# Antibody Fv design against SmbP

The target is the metal-binding protein SmbP from Bacteroidota, possibly a single domain of it: MEKIIESHKNAAKHLEEAAKHHHEAAKHHEAASHDKAHQSTIKACGHTAVAKDSQKEILKQHVAKK

The starting Fv, with the heavy and light chains each numbered sequentially: VH: EVKLVESGGGLVQPGGSLKLSCAASGITFSNSEFSWVRQTPEKRLEWVAYILSNGGVTYYPDTVKGRFTISRDNAKNSLYLQMSSLRSEDTAMYYCAREGSGSYGSNYFDVWGAGTTVTVSS VL: DIQMTQSPSSLSASLGGKVTITCKASQDVRKYLAWYQHKPGKGPRLLIQYASRLAPDIPSRFTGSGSGRDYSFSISNLEPEDIAIYYCLQDSLDYTFGGGTQLEIK

Structure prediction before any mutation:
């Protein structure tokens, strides 16, 4: 499998997980469970950071294929 | 073939410590998220720790928070669970489990090891 | 924390038959619900993800459904290999497993 395809799939996976955790953070804020909301925020941001690394790899692969 | 192999289980007294290991093969370990899950003698499954692929986020249920530490060594394709202040209720079969790809952000576990037994008894 | 109530705790059925297991969550889990099969000496095996999506290489005689707090899992055309403990797992907020269902085939 080309590394570009794998990197796109990994970015998509982590962006979906980040969105899930942002939904949970909002739900926890509505319930005034602020320590749980903070943890869900950390999870969301962690997955976003991993997705961003995959996006950097995609850009590298596009340059290398030229 | 993806394979996860746990080790490091044994008999330990209450208040003791134990470190479990999980060796992974057949995957790109650094691209995967992992958890530890235990099965109690009553056959209940309990999640006990999670770690992000880059190690940047870990989290735990309240039952083990402050006592258990999950860690990973991506160069060695290895996952660890450091357990301290062990209690009799920590007696279980401990599994490492890989988070698979899911739809809509699912965090299911698609690959599991066969487990390693921890017995906490005086 | 989200509690998962799985029913029944055990059940016995005939070869070729159909069984249904349910899980009820203490709050809406938005279909973040998976089903696992567990046999002695092995790790659990994923059968269903996201309430109803069949895992890779799992036969279609395994089905899942539900939404909100109420979820069902069925096995049709029961085979001897289906003897196991079955668990649901919610992953909407952390992870909570149901109490398990021991399936026997007579």
């Amino acid at each position: 499998m080309e590394k570009i395809i794998e990197s796109h799939k990994n970015a998509a996976k982590h962006l979906e997980e980040a969105a899930k955790h942002h939904h949970e953070a909002a739900k926890h804020h509505e319930a005034a469970s602020h320590d749980k909301a903070h943890q869900s925020t950390i999870k969301a941001c962690g997955h976003t950071a991993v997705a961003k690394d995959s996006q950097k790899e995609i850009l590298k692969q596009h340059v290398a294929k030229k | 073939e993806v394979k996860l192999v746990e080790s490091g289980g044994g008999l330990v007294q209450p208040g003791g410590s134990l470190k479990l290991s999980c060796a992974a093969s057949g995957i790109t370990f650094s691209n995967s998220e992992f958890s530890w899950v235990r099965q109690t003698p009553e056959k209940r499954l309990e999640w006990v720790a999670y770690i992000l692929s880059n190690g940047g986020v870990t989290y735990y249920p309240d039952t083990v928070k402050g006592r258990f530490t999950i860690s990973r060594d991506n160069a060695k394709n290895s996952l660890y669970l450091q357990m301290s202040s062990l209690r009799s209720e920590d007696t279980a079969m401990y599994y490492c489990a890989r988070e698979g790809s899911g739809s809509y952000g699912s965090n299911y576990f698609d690959v599991w090891g066969a487990g390693t037994t921890v017995t906490v008894s005086s | 924390d989200i509690q998962m109530t799985q029913s029944p705790s055990s059940l016995s059925a005939s070869l070729g038959g159909k069984v249904t297991i349910t899980c009820k969550a203490s709050q809406d889990v938005r279909k973040y619900l998976a089903w696992y099969q567990h046999k002695p000496g092995k790790g659990p095996r994923l059968l269903i993800q996201y309430a109803s999506r069949l895992a890779p290489d799992i036969p279609s005689r395994f089905t899942g459904s539900g939404s909100g707090r109420d979820y069902s899992f069925s096995i049709s055309n029961l085979e001897p290999e289906d003897i196991a403990i079955y668990y649901c797992l919610q992953d909407s907020l952390d992870y909570t497993f149901g109490g398990g269902t021991q399936l026997e085939i007579k």

Nothing here comes from a binding experiment; every structure and outcome is a prediction.

## Light CDR3 and heavy CDR2

The first candidate changes L to D at position 93 of the light chain, in CDR3, where the leucine rests against target H28. It is predicted to bind more tightly and becomes the working design. The aspartate hydrogen-bonds to H28, and light Q27 gains a hydrogen bond to target K27. A polar partner for the histidine apparently outweighs the cost of placing a negative charge near target E24.

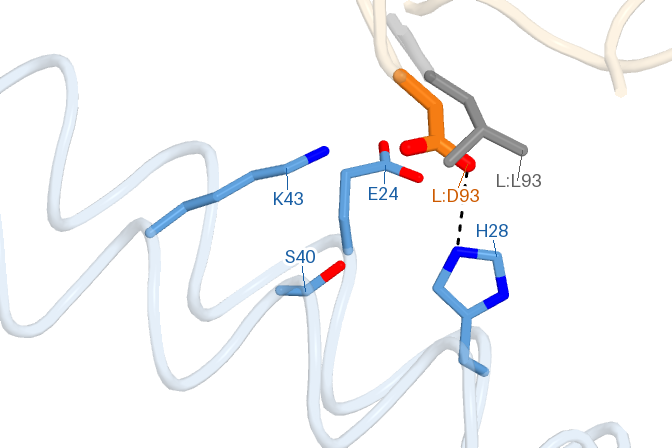
Light L to D at position 93 beside target E24, H28, S40 and K43, with the old side chain gray, the new one orange and target residues blue. These views use one predicted model apiece and draw its polar contacts as dashes; a bond that most other predictions lack is treated as absent in the text.

In heavy CDR2, the leucine that lies against target G46, H47 and V50 is mutated, L to Y at position 52. The calculation strongly disfavors this candidate, and it is dropped. No reliable pose emerges, so there are no new contacts to interpret. A plausible explanation is that this close fit against the helix has no room for an aromatic ring.

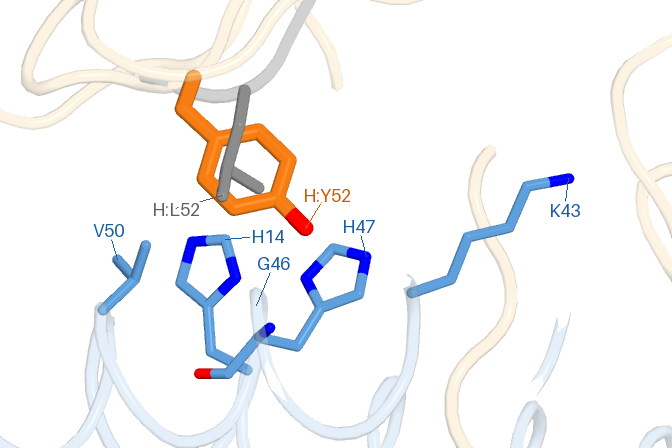
Heavy L to Y at position 52, with target H14, K43, G46, H47 and V50.

The same loop next takes Y to D at position 59, replacing a tyrosine that leans on target K43. Predicted affinity is essentially unchanged, and the tyrosine stays. The aspartate forms a salt bridge with K43 and touches target Q39. Packing grows nearby, but heavy N107 loses its hydrogen bond to target E17, so gains and losses may cancel.

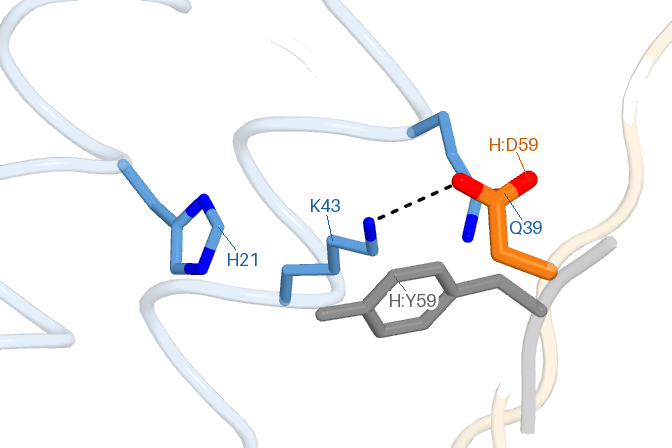
Heavy Y to D at position 59, with target H21, Q39 and K43.

## The light loops and their heavy CDR2 neighbours

Light D91, in CDR3, holds target K20 through a salt bridge and a backbone hydrogen bond. With D to G at position 91, the modelled interface deteriorates, and the mutation is set aside. Glycine only grazes K20 and the pose shifts: heavy G105 also lets go of K20, while heavy Y59 picks up target H21. The aspartate may help keep the loops positioned around the lysine, which a flexible glycine would do less well.

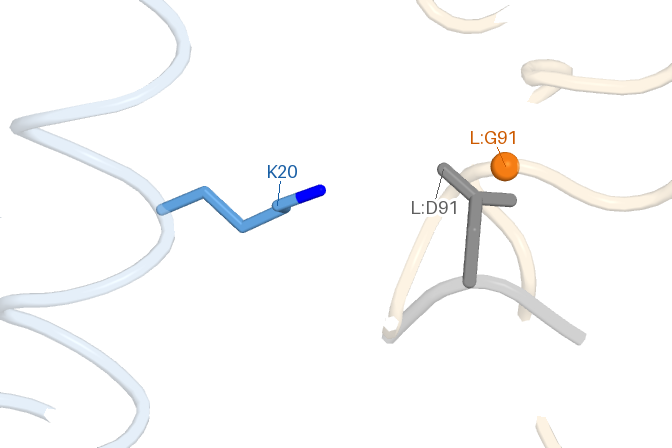
Light D to G at position 91, with target K20.

In light CDR1, R to K at position 30 replaces an arginine that forms a salt bridge with target E24. The result is a predicted loss, so the working design keeps arginine. Lysine carries the same charge but makes no lasting contact with the target. The reach and broad hydrogen-bonding tip of arginine probably matter here.

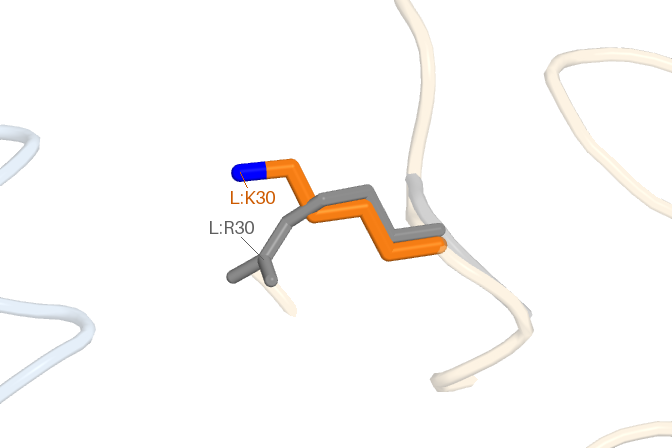
Light R to K at position 30, with the old binder laid onto the new pose and no target residue near enough to draw.

The next mutation, Y to H at position 50 of the heavy chain, alters a CDR2 tyrosine that only brushes target E17 and H47. This candidate is predicted to bind more weakly and is not kept. Histidine finds no stable partner on the target, and light Q27 loses its bond to target K27. The contacts explain little, though the longer tyrosine may fill space or support neighbouring loops.

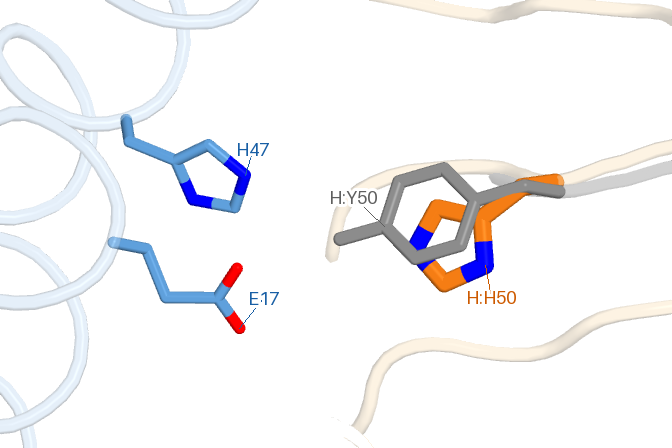
Heavy Y to H at position 50, with target E17 and H47.

Back in light CDR3, S to T at position 92 changes a serine that hydrogen-bonds to target E24. The calculation favors it, and the threonine joins the working design. It packs against E24 in place of that bond. Light D93 gains hydrogen bonds to target H21 and S40, and the backbone of heavy G105 bonds to target E16. The branched side chain may steady the loop in a shape that serves its neighbour.

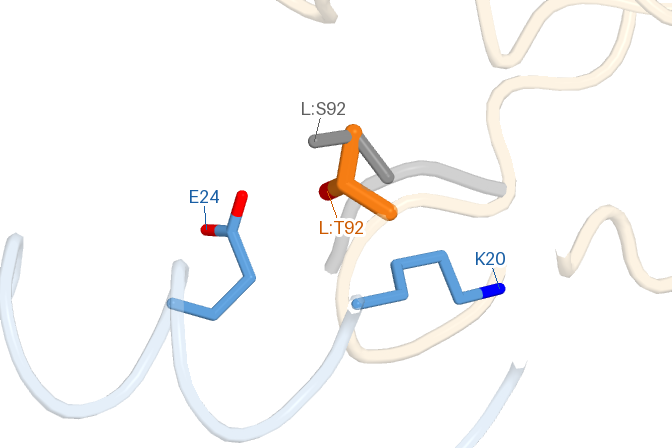
Light S to T at position 92, with target K20 and E24.

Heavy Y to D at position 59 is now tried with light T92 present, again removing the ring that rests on target K43. Once more the calculation shows no real preference, and tyrosine remains. The aspartate pairs with K43 and touches target Q39 as before, while heavy Y104 and G105 lose backbone bonds to target E16, and light D91 loses its salt bridge. This lysine seems to accept either a ring along its side chain or an acid at its tip.

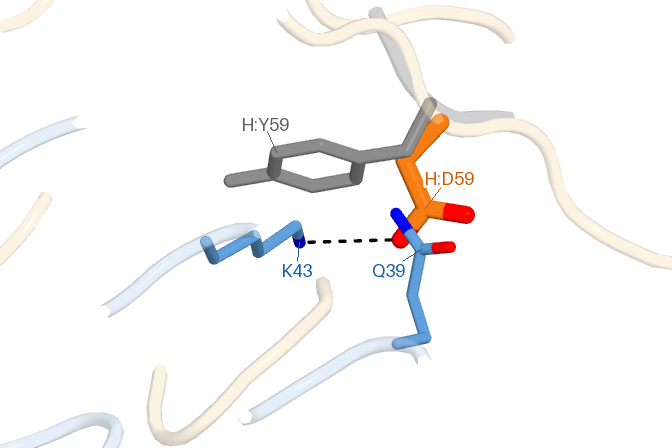
Heavy Y to D at position 59 in the design carrying light T92, with target Q39 and K43.

## Heavy CDR3 and light CDR3

In heavy CDR3, N to S at position 107 shortens a residue that hydrogen-bonds to target E17. The mutation is expected to enhance affinity and is carried forward. Serine bonds to target K20 instead, as does the backbone of light T92. Some contacts go, including the salt bridge from light D91 to K20 and the packing of T92 on target E24. A smaller polar residue may let the lysine settle more comfortably between the chains.

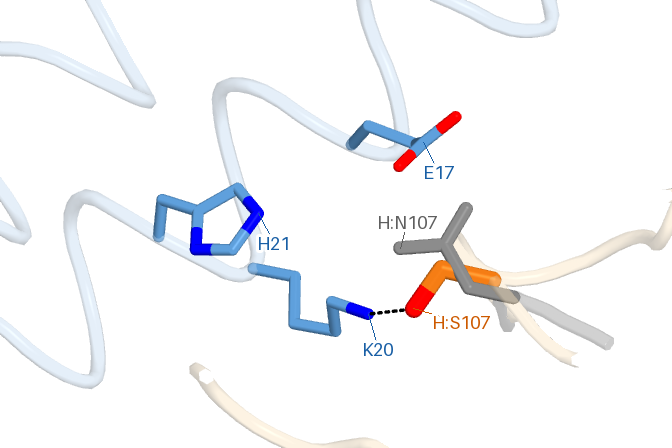
Heavy N to S at position 107, with target E17, K20 and H21.

The following candidate makes D to S at position 93 of the light chain. By now this aspartate hydrogen-bonds to target H21, H28 and S40, lies against E24, and holds K43 by a salt bridge and a backbone bond. The predicted loss is large, and aspartate is retained. Serine still touches E24 and bonds to K43, but the other links vanish, and light R30 loses target H23. The site appears to need a carboxylate, which can accept hydrogen bonds from several directions while pairing with the lysine.

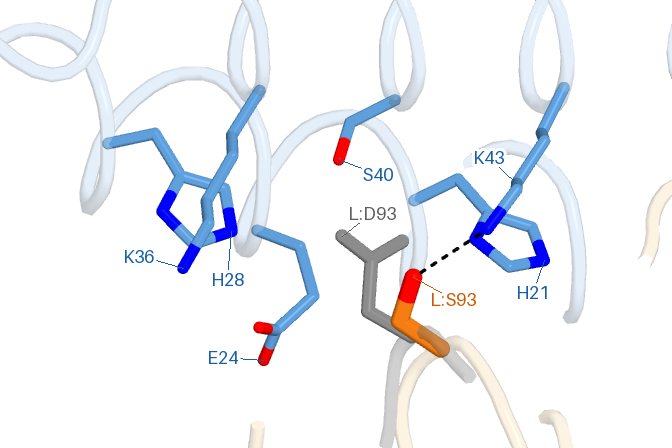
Light D to S at position 93, with target H21, E24, H28, K36, S40 and K43.

Heavy E99, in CDR3, forms a salt bridge with target K13 but sits near the like-charged target E17. After E to I at position 99, predicted binding is about the same, so the working design is left alone. Isoleucine makes only a glancing contact with K13, and heavy Y104 loses its backbone bond to target E16. Removing an attraction and a repulsion together may come out even.

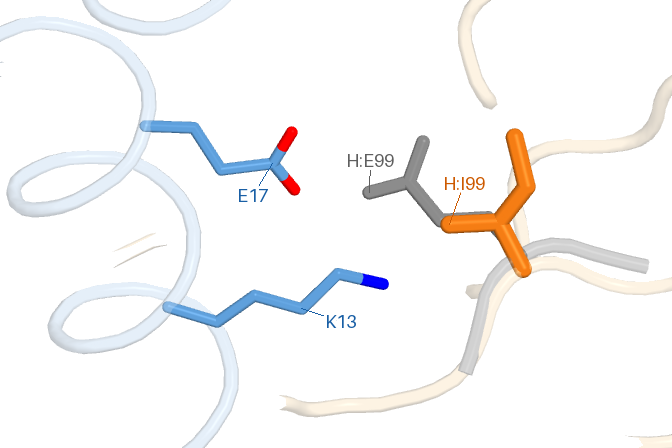
Heavy E to I at position 99, with target K13 and E17.

Heavy S to L at position 107 replaces the serine that bonds to target K20. The modelled interface deteriorates sharply, and the candidate is discarded. Leucine hardly reaches the lysine, and heavy Y50 trades a hydrogen bond to target H47 for simple packing. A bulky nonpolar group is probably ill suited to this charged spot.

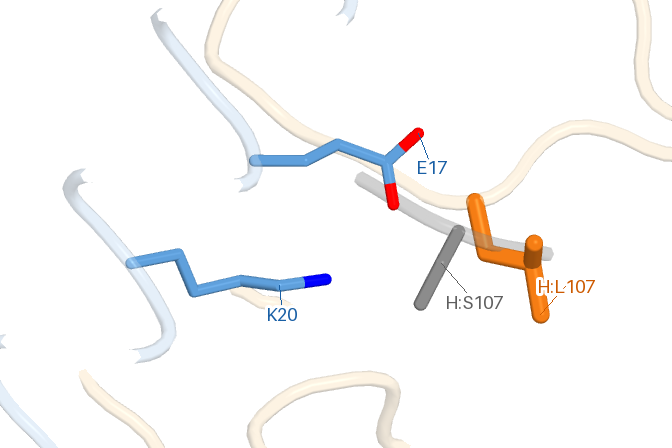
Heavy S to L at position 107, with target E17 and K20.

One residue earlier in the heavy chain, S to L at position 106 changes a serine in faint contact with target E17 and K20. It is expected to reduce affinity greatly and is not adopted. Leucine makes no persistent target contact, and heavy Y104 and G105 lose their backbone bonds to target E16 and K20. Salt bridges gained by light D91 and D94 do not compensate, which suggests that the larger residue disturbs the fit of the loop.

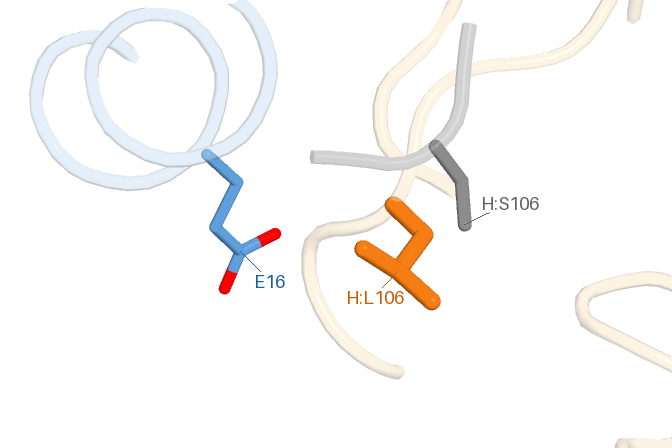
Heavy S to L at position 106, with the old binder laid onto the new pose and target E16 drawn.

Heavy G105 hydrogen-bonds to target K20 through its backbone. The candidate with Q in its place, G to Q at position 105, is predicted to bind far more weakly, so glycine stays. The backbone now bonds to target E16 instead. Light T92 loses its bond to K20 and light D1 its salt bridge to target K36, although light D91 pairs with K20 again. Glycine may permit a turn or a close approach that glutamine hinders.

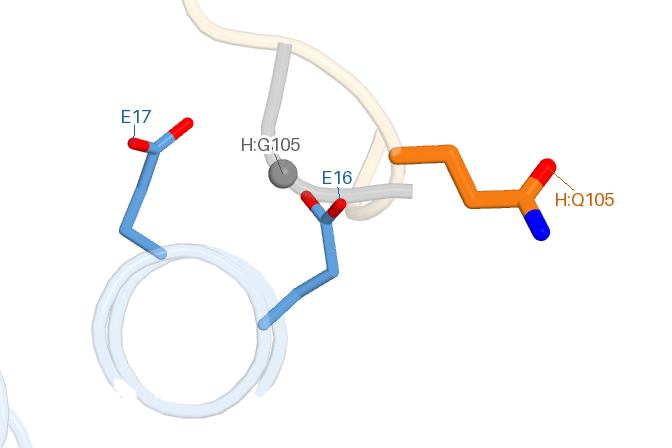
Heavy G to Q at position 105, with target E16 and E17.

Heavy S to D at position 107 puts an acid where serine bonds to target K20. The calculation disfavors it, and serine is kept. Aspartate forms a salt bridge with K20, as does light D91, but it lies close to target E17, and light T92 loses its backbone bond. Repulsion from the glutamate probably offsets the new attraction.

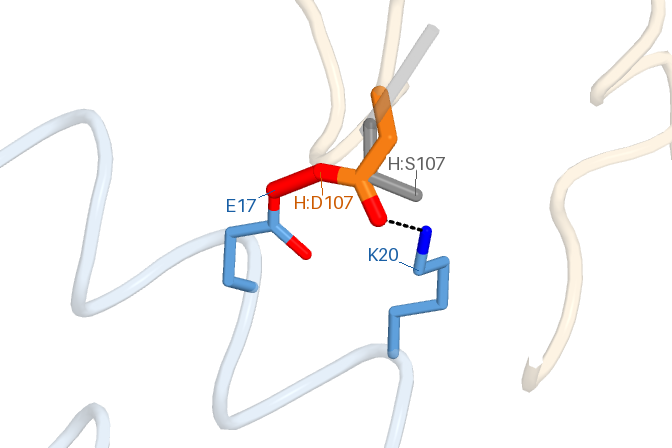
Heavy S to D at position 107, with target E17 and K20.

## What the SmbP surface asks of a binder

The best design overall carries L to D at position 93 and S to T at position 92 of the light chain, plus N to S at position 107 of the heavy chain. It is predicted to bind far more tightly than the starting Fv, with moderate confidence in the modelled interface.

Its sequence is: VH: EVKLVESGGGLVQPGGSLKLSCAASGITFSNSEFSWVRQTPEKRLEWVAYILSNGGVTYYPDTVKGRFTISRDNAKNSLYLQMSSLRSEDTAMYYCAREGSGSYGSSYFDVWGAGTTVTVSS VL: DIQMTQSPSSLSASLGGKVTITCKASQDVRKYLAWYQHKPGKGPRLLIQYASRLAPDIPSRFTGSGSGRDYSFSISNLEPEDIAIYYCLQDTDDYTFGGGTQLEIK

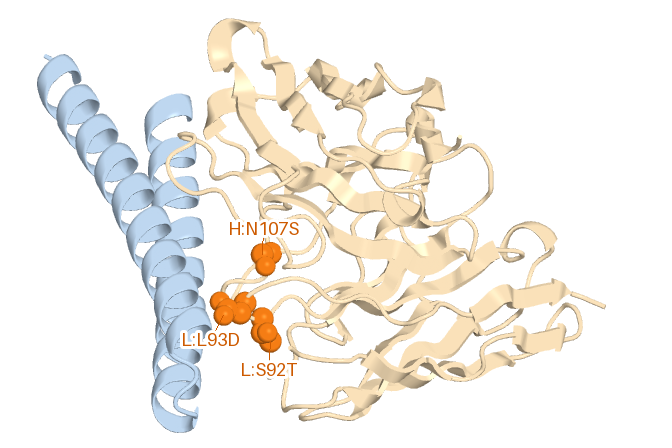
The whole final complex, with the target pale blue, the binder pale orange and side chains that differ from the start as orange spheres.

On this helical face, rich in charges and histidines, the predictions favor compact polar residues. Light 93 does best as aspartate, reaching target H21, H28, S40 and K43, with threonine beside it at light 92. Light 30 favors arginine over lysine for target H23 and E24.

Around target K20, the calculation favors aspartate at light 91, glycine at heavy 105 and serine at heavy 106 and 107, an arrangement that relies largely on backbone hydrogen bonds. In heavy CDR2, it favors leucine at 52 against target G46, H47 and V50, and tyrosine at 50 near H47. Heavy 59 tolerates tyrosine or aspartate, and heavy 99 glutamate or isoleucine.

The predictions argue against added bulk at heavy 52 and 105 to 107, an acid at heavy 107, and removal of the carboxylate at light 91 or 93. A new salt bridge alone is a poor guide, since several candidates gain one without any predicted benefit.